**Reshaping a two-helix minibinder against a TerB family protein**

The target is a TerB family tellurite resistance protein from Spirosoma; the sequence shown may be one domain of it.

Target sequence: MYSPDVAVGLGSLVYALSKVDGQLQPEEINVMRRLLAGSPYSDLAISALFLQENVGETSEKAYAFGLRRMAHDRVKLDVQTEKWFVNILWRVAMAYEGVSGEERAFIRRFRSDLQRVQARCDTLIRQRPD

The binder is an 88-residue minibinder, and its starting sequence was the first parent sequence.

Starting binder sequence: MTEEEREIRAVLIDIVEYAISKLRELKEKYRRRKREVRRRRRRGSEDDEEELREMKRKLKKLKKFIIRYAKLIGPNADVFIERVRRVR

Predicted complex (target, then binder):
Amino acid sequence: MYSPDVAVGLGSLVYALSKVDGQLQPEEINVMRRLLAGSPYSDLAISALFLQENVGETSEKAYAFGLRRMAHDRVKLDVQTEKWFVNILWRVAMAYEGVSGEERAFIRRFRSDLQRVQARCDTLIRQRPD
Amino acid sequence: MTEEEREIRAVLIDIVEYAISKLRELKEKYRRRKREVRRRRRRGSEDDEEELREMKRKLKKLKKFIIRYAKLIGPNADVFIERVRRVR
């Protein structure tokens, strides 16, 4: 279970991945839709992807926007959800012409950054609110 | 309104405000590029004219998209829709 903010973040991250070395492809959108079918706030995630496409945002800024949304969750993502998000990115990257070196680097960076953000989130949750 | 509905609405407002900011940025880029193209006193190249058409199409598409999403906000959606329409 994850928040609407995290779902928006995921959509932005899928967009950022698709733009790292090319353009968003229909095959990538279809994979995302299939993987998110029945998941929490799937409409918001897909909507966020299309928003970034309509904005024409850069991969770097869409990445930062998405990661920031995942950093704001007061409930830490469990390890299985983190692995599932990483798997979504791999499946999207494989959807069109295989996984490029840039896409591999993107996904490894995301895995590392997500772990870092969730570790900081865990620390803040343990601190007493005023 | 439930706590979940309140949270979804807040996220939608954030997204719409982000998108309006991006629309303003794109509009300013279009105005600058249009001025540059018009400053050349000879006939504009086909590449320049195609670039301007593409930017204008992108602006129009983004406006429509933001309005669609602003409607999902529900209460006070008209405030955001009007702000989009006033971007030029």

All structures described here are models, and every gain, loss or absence of change in binding is a computational estimate, not a laboratory measurement.

The binder met the target through two helices. On helix 1, binder E4 hydrogen-bonded to and packed against target Y41, E7 touched P4, I8 lay against P4 and Y41, and V11 covered P4 and D5. Further along, D14 formed a salt bridge with R69, I15 packed on V8 and L51, and A19 also met L51. Y18 hydrogen-bonded to Q52 and E57 and packed on Q52 and F65. K22 packed on V55 and paired with the acidic E57, although the basic target residue K61 was also near. On helix 2, L62 rested on N54 and V55, F65 on F50, L51 and N54, and Y69 on S47. The target surface was thus largely helical and greasy, with charged residues at its edge and Y41 and E57 in loops.

Mutant 1. The first mutant carried V11F/K61Q/F65Y. In the parent sequence, V11 packed on target P4 and D5, F65 sat against F50, L51 and N54, and binder K61 only grazed N54. The triple mutant was predicted to weaken binding greatly, and the parent was kept. The model gave no trustworthy placement for the new side chains, so their contacts cannot explain the loss or divide it among the three mutations.

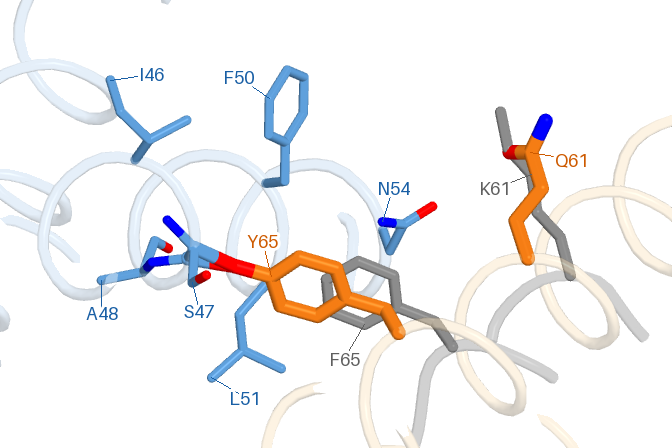
Binder mutations F65Y and K61Q near target residues F50, L51 and N54, with old side chains gray, new ones orange and target residues blue. The close-ups each come from a single predicted structure, whose polar contacts are dashed; only those that persist from model to model count as bonds in the text.

Mutant 2. Next came R9S/V11A/K61R. R9 had no lasting contact with the target, V11 covered P4 and D5, and binder K61 skimmed N54. Binding was predicted to weaken plainly, so the parent sequence stood. A11 still met P4 but no longer D5, while R61 touched N54 as lightly as the lysine had. Elsewhere, binder D14 now lay near the like-charged D5. The smaller alanine probably covered less surface, though the mutations were not separated.

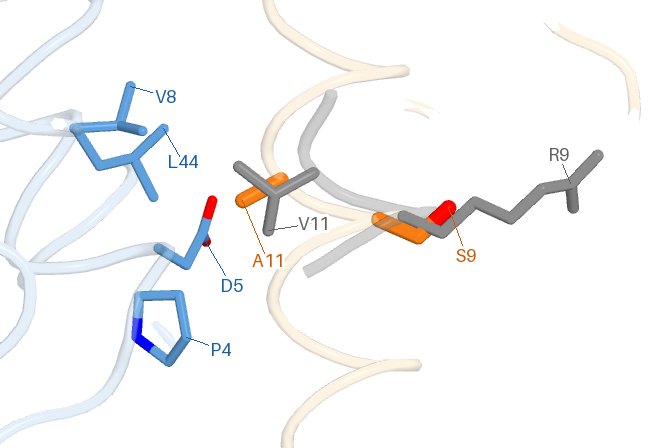
Binder mutations V11A and R9S near target residues P4, D5, V8 and L44.

Mutant 3. This mutant combined E7D/I8V/L62F. E7 packed on target P4, I8 on P4 and Y41, and L62 on N54 and V55. Predicted binding was essentially unchanged, and the parent was not replaced. The shorter D7 made only slight contact with P4, V8 kept both of its partners, and F62 added L51 to its own. One reading is that the larger aromatic ring offset the reduced contact at position 7.

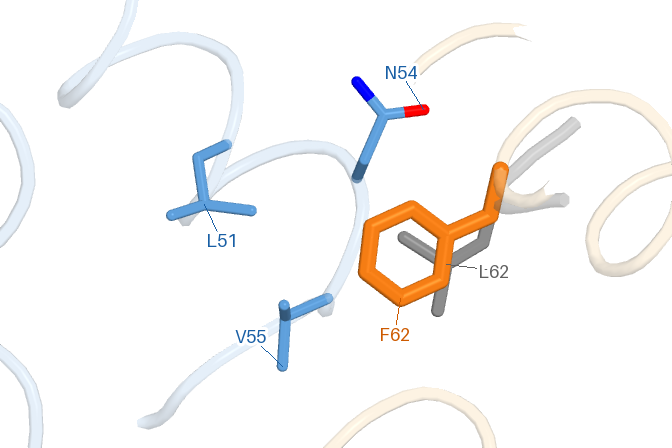
Binder mutation L62F near target residues L51, N54 and V55.

Mutant 4. The mutations were E4T/E7N/K61A. E4 both hydrogen-bonded to and packed on target Y41, E7 touched P4, and binder K61 brushed N54. Together they were predicted to weaken binding greatly, leaving the parent in place. None of the three new residues held a steady contact with the target. Threonine and asparagine are shorter than glutamate and carry no charge, which may be why the contacts with Y41 and P4 disappeared.

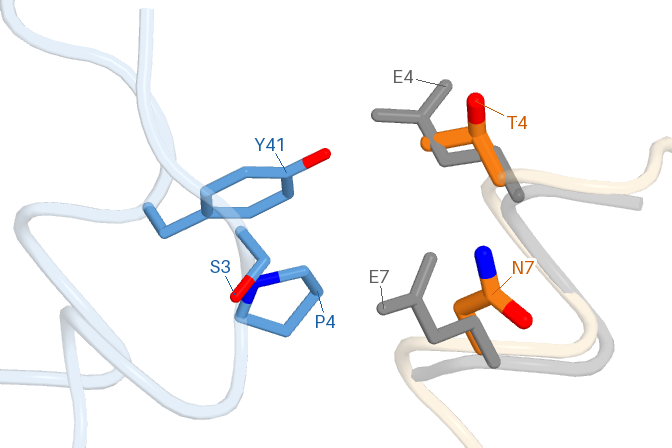
Binder mutations E4T and E7N near target residues S3, P4 and Y41.

Mutant 5. Here the pair was F65L/Y69S, both on helix 2. F65 packed against target F50, L51 and N54, and Y69 against S47. The double mutant was predicted to weaken binding by a large margin, so it was set aside. L65 kept L51 and N54 but lost F50, and S69 had no steady partner. Both replacements are smaller and lack an aromatic ring, so reduced packing is a likely cause, shared in unknown proportion.

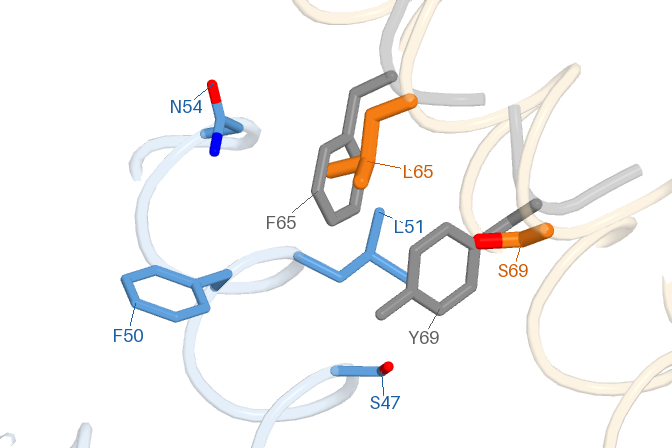
Binder mutations F65L and Y69S near target residues S47, F50, L51 and N54.

Mutant 6. E7L was paired with K22Q. E7 packed on target P4; K22 packed on V55 and formed a salt bridge with E57, with the like-charged K61 of the target close by. A large predicted weakening of binding followed, and the parent was retained. L7 made only marginal contact with P4. Q22 still reached V55, but being neutral it could not form the salt bridge, a plausible part of the loss. Binder D14 also drew near D5.

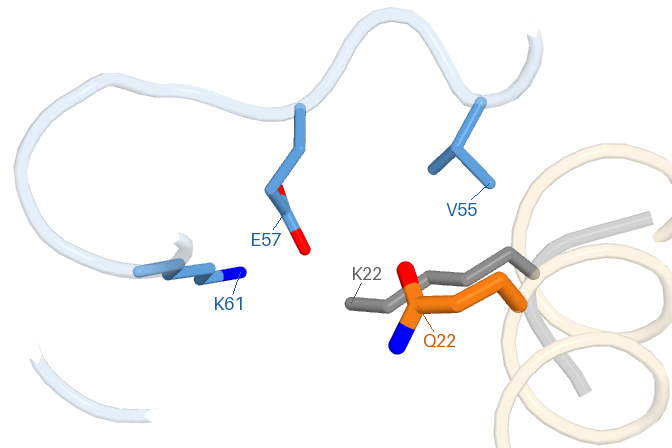
Binder mutation K22Q near target residues V55, E57 and K61.

Mutant 7. Three mutations were combined: I8Y/I15H/F65Y. I8 packed on target P4 and Y41, I15 on V8 and L51, and F65 on F50, L51 and N54. The mutant was predicted to weaken binding greatly and was not carried forward. Y8 gained L44 and a hydrogen bond to D43, and H15 gained A48, but Y65 lost L51 and binder E4 no longer packed on Y41. More contacts did not mean a better prediction; placing polar histidine among greasy residues may have been costly.

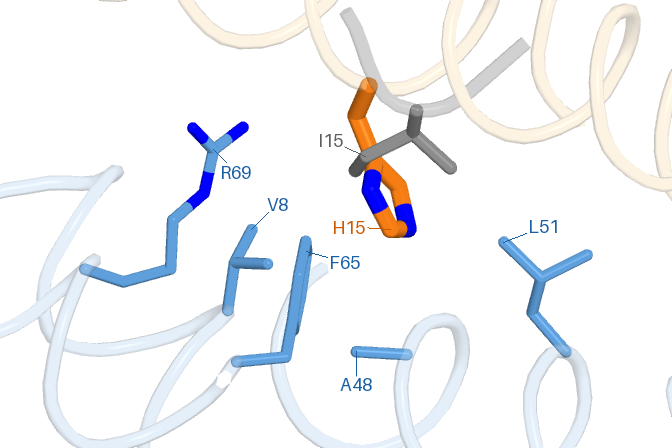
Binder mutation I15H near target residues V8, A48, L51, F65 and R69.

Mutant 8. K22G was joined by S45P/E46G. K22 packed on target V55 and paired with E57, near target K61, whereas S45, in the loop between the helices, and E46, at the start of helix 2, had no steady contact. Binding was predicted to weaken greatly, and the parent sequence remained. Glycine, with no side chain, left little more than a trace of contact with V55 and no salt bridge. Binder F65 also lost L51, while binder K61 gained N54. Loss of the lysine probably mattered, but the other two mutations may have contributed.

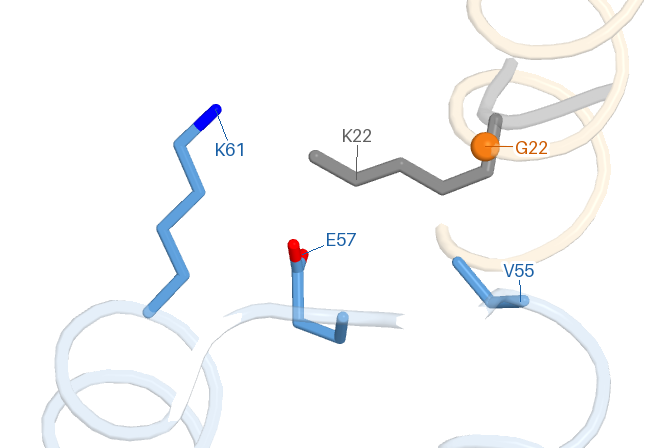
Binder mutation K22G near target residues V55, E57 and K61.

Mutant 9. The pair L12Y/K22A was next. L12 lay at the margin of target L44, and K22 made its usual contacts with V55 and E57. The prediction was again much weaker binding, with no change of parent. Y12 packed properly on L44 and A22 still touched V55, but the salt bridge was gone, as was the packing of binder E4 on Y41. Since alanine has no charge to offer E57, the lost pairing is a reasonable suspect.

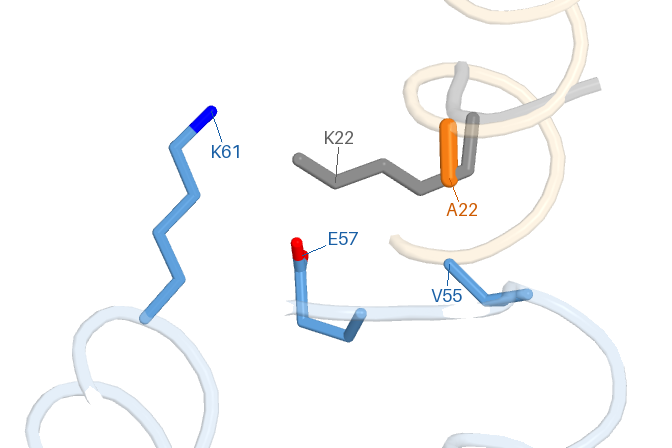
Binder mutation K22A near target residues V55, E57 and K61.

Mutant 10. This mutant held I15M/E25L/K61R. I15 packed on target V8 and L51, E25 had no steady contact, and binder K61 barely met N54. The combination was predicted to strengthen binding plainly and became the new parent sequence. M15 kept V8 and L51 and added A48, while positions 25 and 61 showed no real change in contact. Methionine's long, flexible, nonpolar side chain suits a greasy surface, but the gain belongs to the trio.

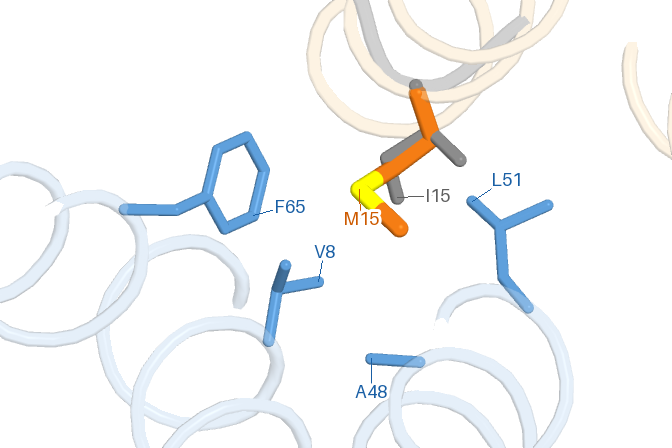
Binder mutation I15M near target residues V8, A48, L51 and F65.

Mutant 11. Two tryptophans were introduced together, as K22W/F65W. K22 packed on target V55 and paired with E57; F65 packed on F50, L51 and N54. Binding was predicted to weaken greatly, so the parent from mutant 10 was kept. W22 packed on both V55 and E57 but could not replace the lysine's charge. W65 touched S47 and L51 and lost F50 and N54, perhaps because its bulk did not fit the same space.

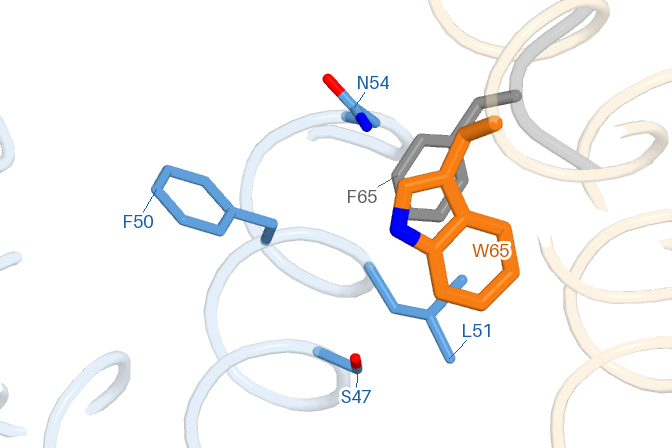
Binder mutation F65W near target residues S47, F50, L51 and N54.

Mutant 12. The mutations were E7M/D14A. E7 packed on target P4, while D14 had a salt bridge with R69 but also lay close to the like-charged D5. This pair was predicted to strengthen binding plainly and was adopted as the parent sequence. M7 packed on S3 as well as P4, and A14 only just touched R69. The longer nonpolar side chain at position 7 and relief of repulsion from D5 could both have helped, outweighing the lost salt bridge.

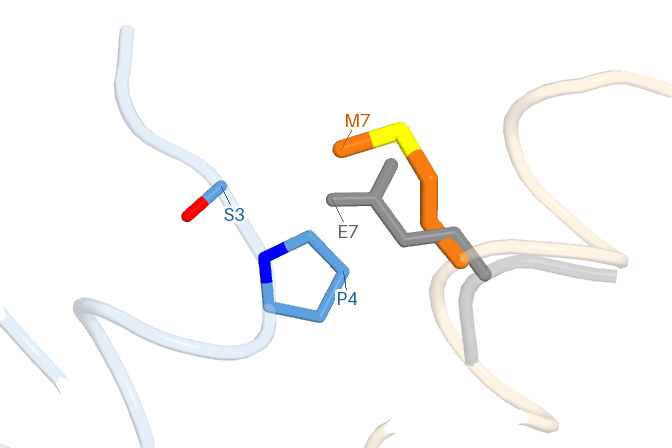
Binder mutation E7M near target residues S3 and P4.

Mutant 13. V11A returned, now with R42A/N76G. V11 packed on target P4, D5 and V8 in this parent, while R42 and N76, both in loops, had no steady contact. Predicted binding was about the same, and the parent was left as it was. A11 kept P4 and D5 but lost V8, and M15 lost A48, while L12 gained L44. The small losses and the gain may roughly have balanced.

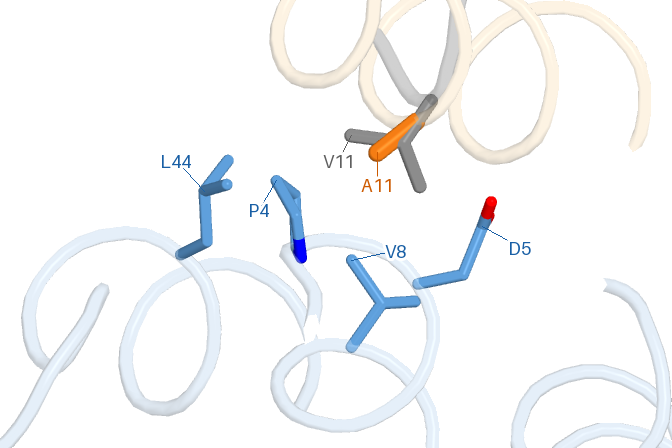
Binder mutation V11A near target residues P4, D5, V8 and L44.

Mutant 14. Three helix 1 mutations were combined, E4Y/A14I/K22E. E4 hydrogen-bonded to and packed on target Y41, A14 lightly touched R69, and K22 packed on V55 and paired with E57. The mutant was predicted to weaken binding greatly and was dropped. Its modelled placement was too uncertain for new contacts to be read. Still, E22 would carry the same charge as E57, which makes the reversal at position 22 a likely contributor.

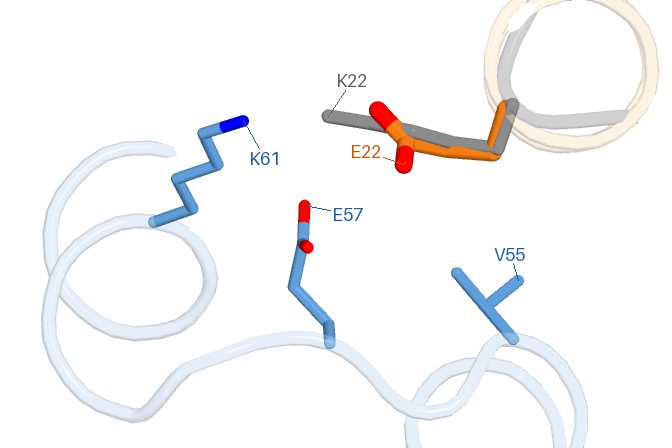
Binder mutation K22E near target residues V55, E57 and K61.

Mutant 15. L62F reappeared, this time beside L12H. L12 sat at the fringe of target L44, and L62 packed on N54 and V55. Binding was predicted to weaken plainly, and the parent did not change. F62 again added L51, and H12 touched L44 no more than leucine had. Elsewhere, M7 lost S3 and Y69 lost a hydrogen bond to S47. Polar histidine beside nonpolar L44 may be part of the reason.

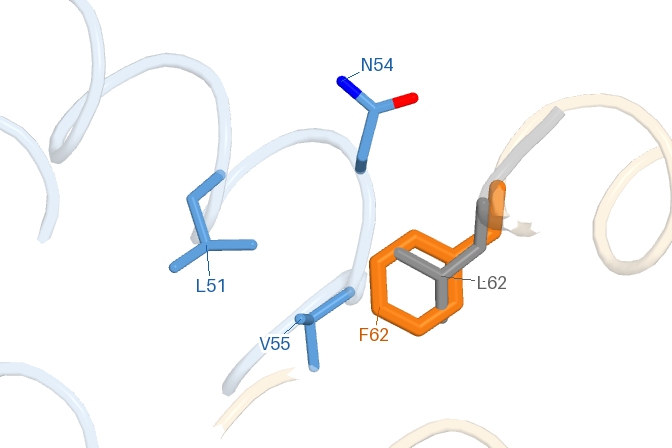
Binder mutation L62F near target residues L51, N54 and V55.

Mutant 16. The set was S21A/K58E/Y69L. S21 and binder K58 had no steady contact, while Y69 packed on and hydrogen-bonded to target S47. The mutant was predicted to strengthen binding plainly, and it became the parent sequence. L69 barely reached S47, so the local contacts do not explain the gain. Binder I8 and L12, however, both now packed on L44, and this added nonpolar contact may have contributed.

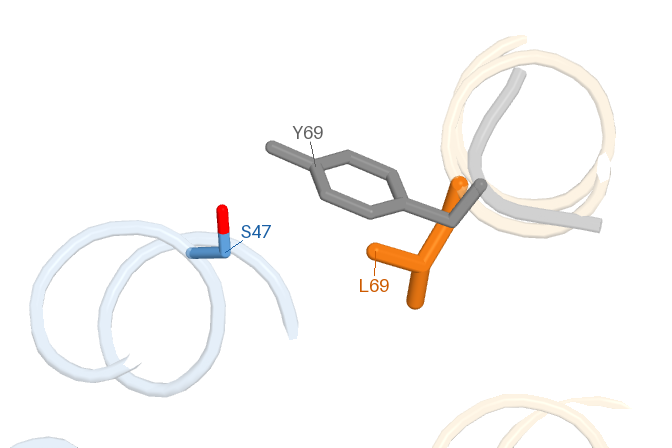
Binder mutation Y69L near target residue S47.

Mutant 17. Finally, E4D/K22E/R61K were combined. E4 hydrogen-bonded to and packed on target Y41, K22 packed on V55 and paired with E57, and R61 grazed N54. Binding was predicted to weaken greatly, and the parent from mutant 16 was retained. D4 kept the hydrogen bond but not the packing, and K61 behaved like the arginine. E22 still packed on V55 but now faced E57 with like charge, so repulsion probably replaced attraction.

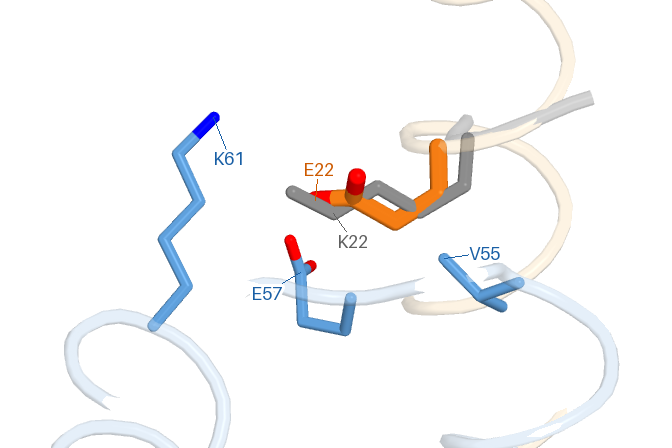
Binder mutation K22E near target residues V55, E57 and K61.

The best design overall was therefore mutant 16, which differs from the start by E7M/D14A/I15M/S21A/E25L/K58E/K61R/Y69L. Its binding was predicted to be far stronger than that of the starting design.

Final binder sequence: MTEEERMIRAVLIAMVEYAIAKLRLLKEKYRRRKREVRRRRRRGSEDDEEELREMKRELKRLKKFIIRLAKLIGPNADVFIERVRRVR

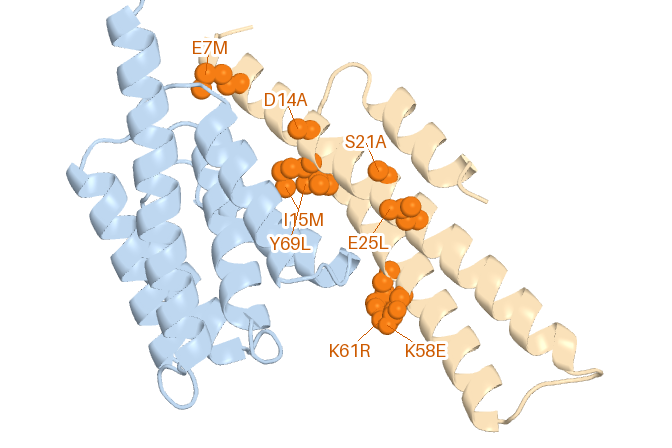
The whole final complex, with the target pale blue, the binder pale orange and the side chains that differ from the start shown as orange spheres.

What does this target want from a binder? The predictions favor a nonpolar helix 1 face with a few well-placed charges. Position 15 should carry a long, flexible nonpolar side chain: methionine reached V8, S47, A48 and L51 in the final model, whereas histidine appeared in a much weaker mutant. Methionine also suits position 7, beside S3 and P4. Leucine there came with a large loss, but alongside K22Q, so it cannot be judged alone. Position 11 needs a modest nonpolar residue against P4, D5 and V8; valine is the safer choice, since alanine came out once neutral and once weaker. Leucine is favored at position 12, near L44.

Charge matters most clearly at position 22. Glutamine, glycine, alanine, tryptophan and glutamate all accompanied large predicted losses, always with other mutations present, so a lysine facing E57 is well supported though not proven essential. Glutamate at position 4, against Y41, has similar but thinner support: threonine, tyrosine and aspartate all fell in combinations. At position 14, alanine is preferred to an acid near D5, even at the cost of a salt bridge with R69.

On helix 2, phenylalanine should stay at position 65, against F50, L51 and N54; tyrosine, leucine and tryptophan all appeared in much weaker mutants. Leucine is sound at position 62, where phenylalanine brought extra contact but no predicted gain. Position 69 accepts leucine, though why remains unclear. Above all, the predictions advise against polar groups in the greasy center, acids near D5 or E57, and counting contacts as if each were a gain.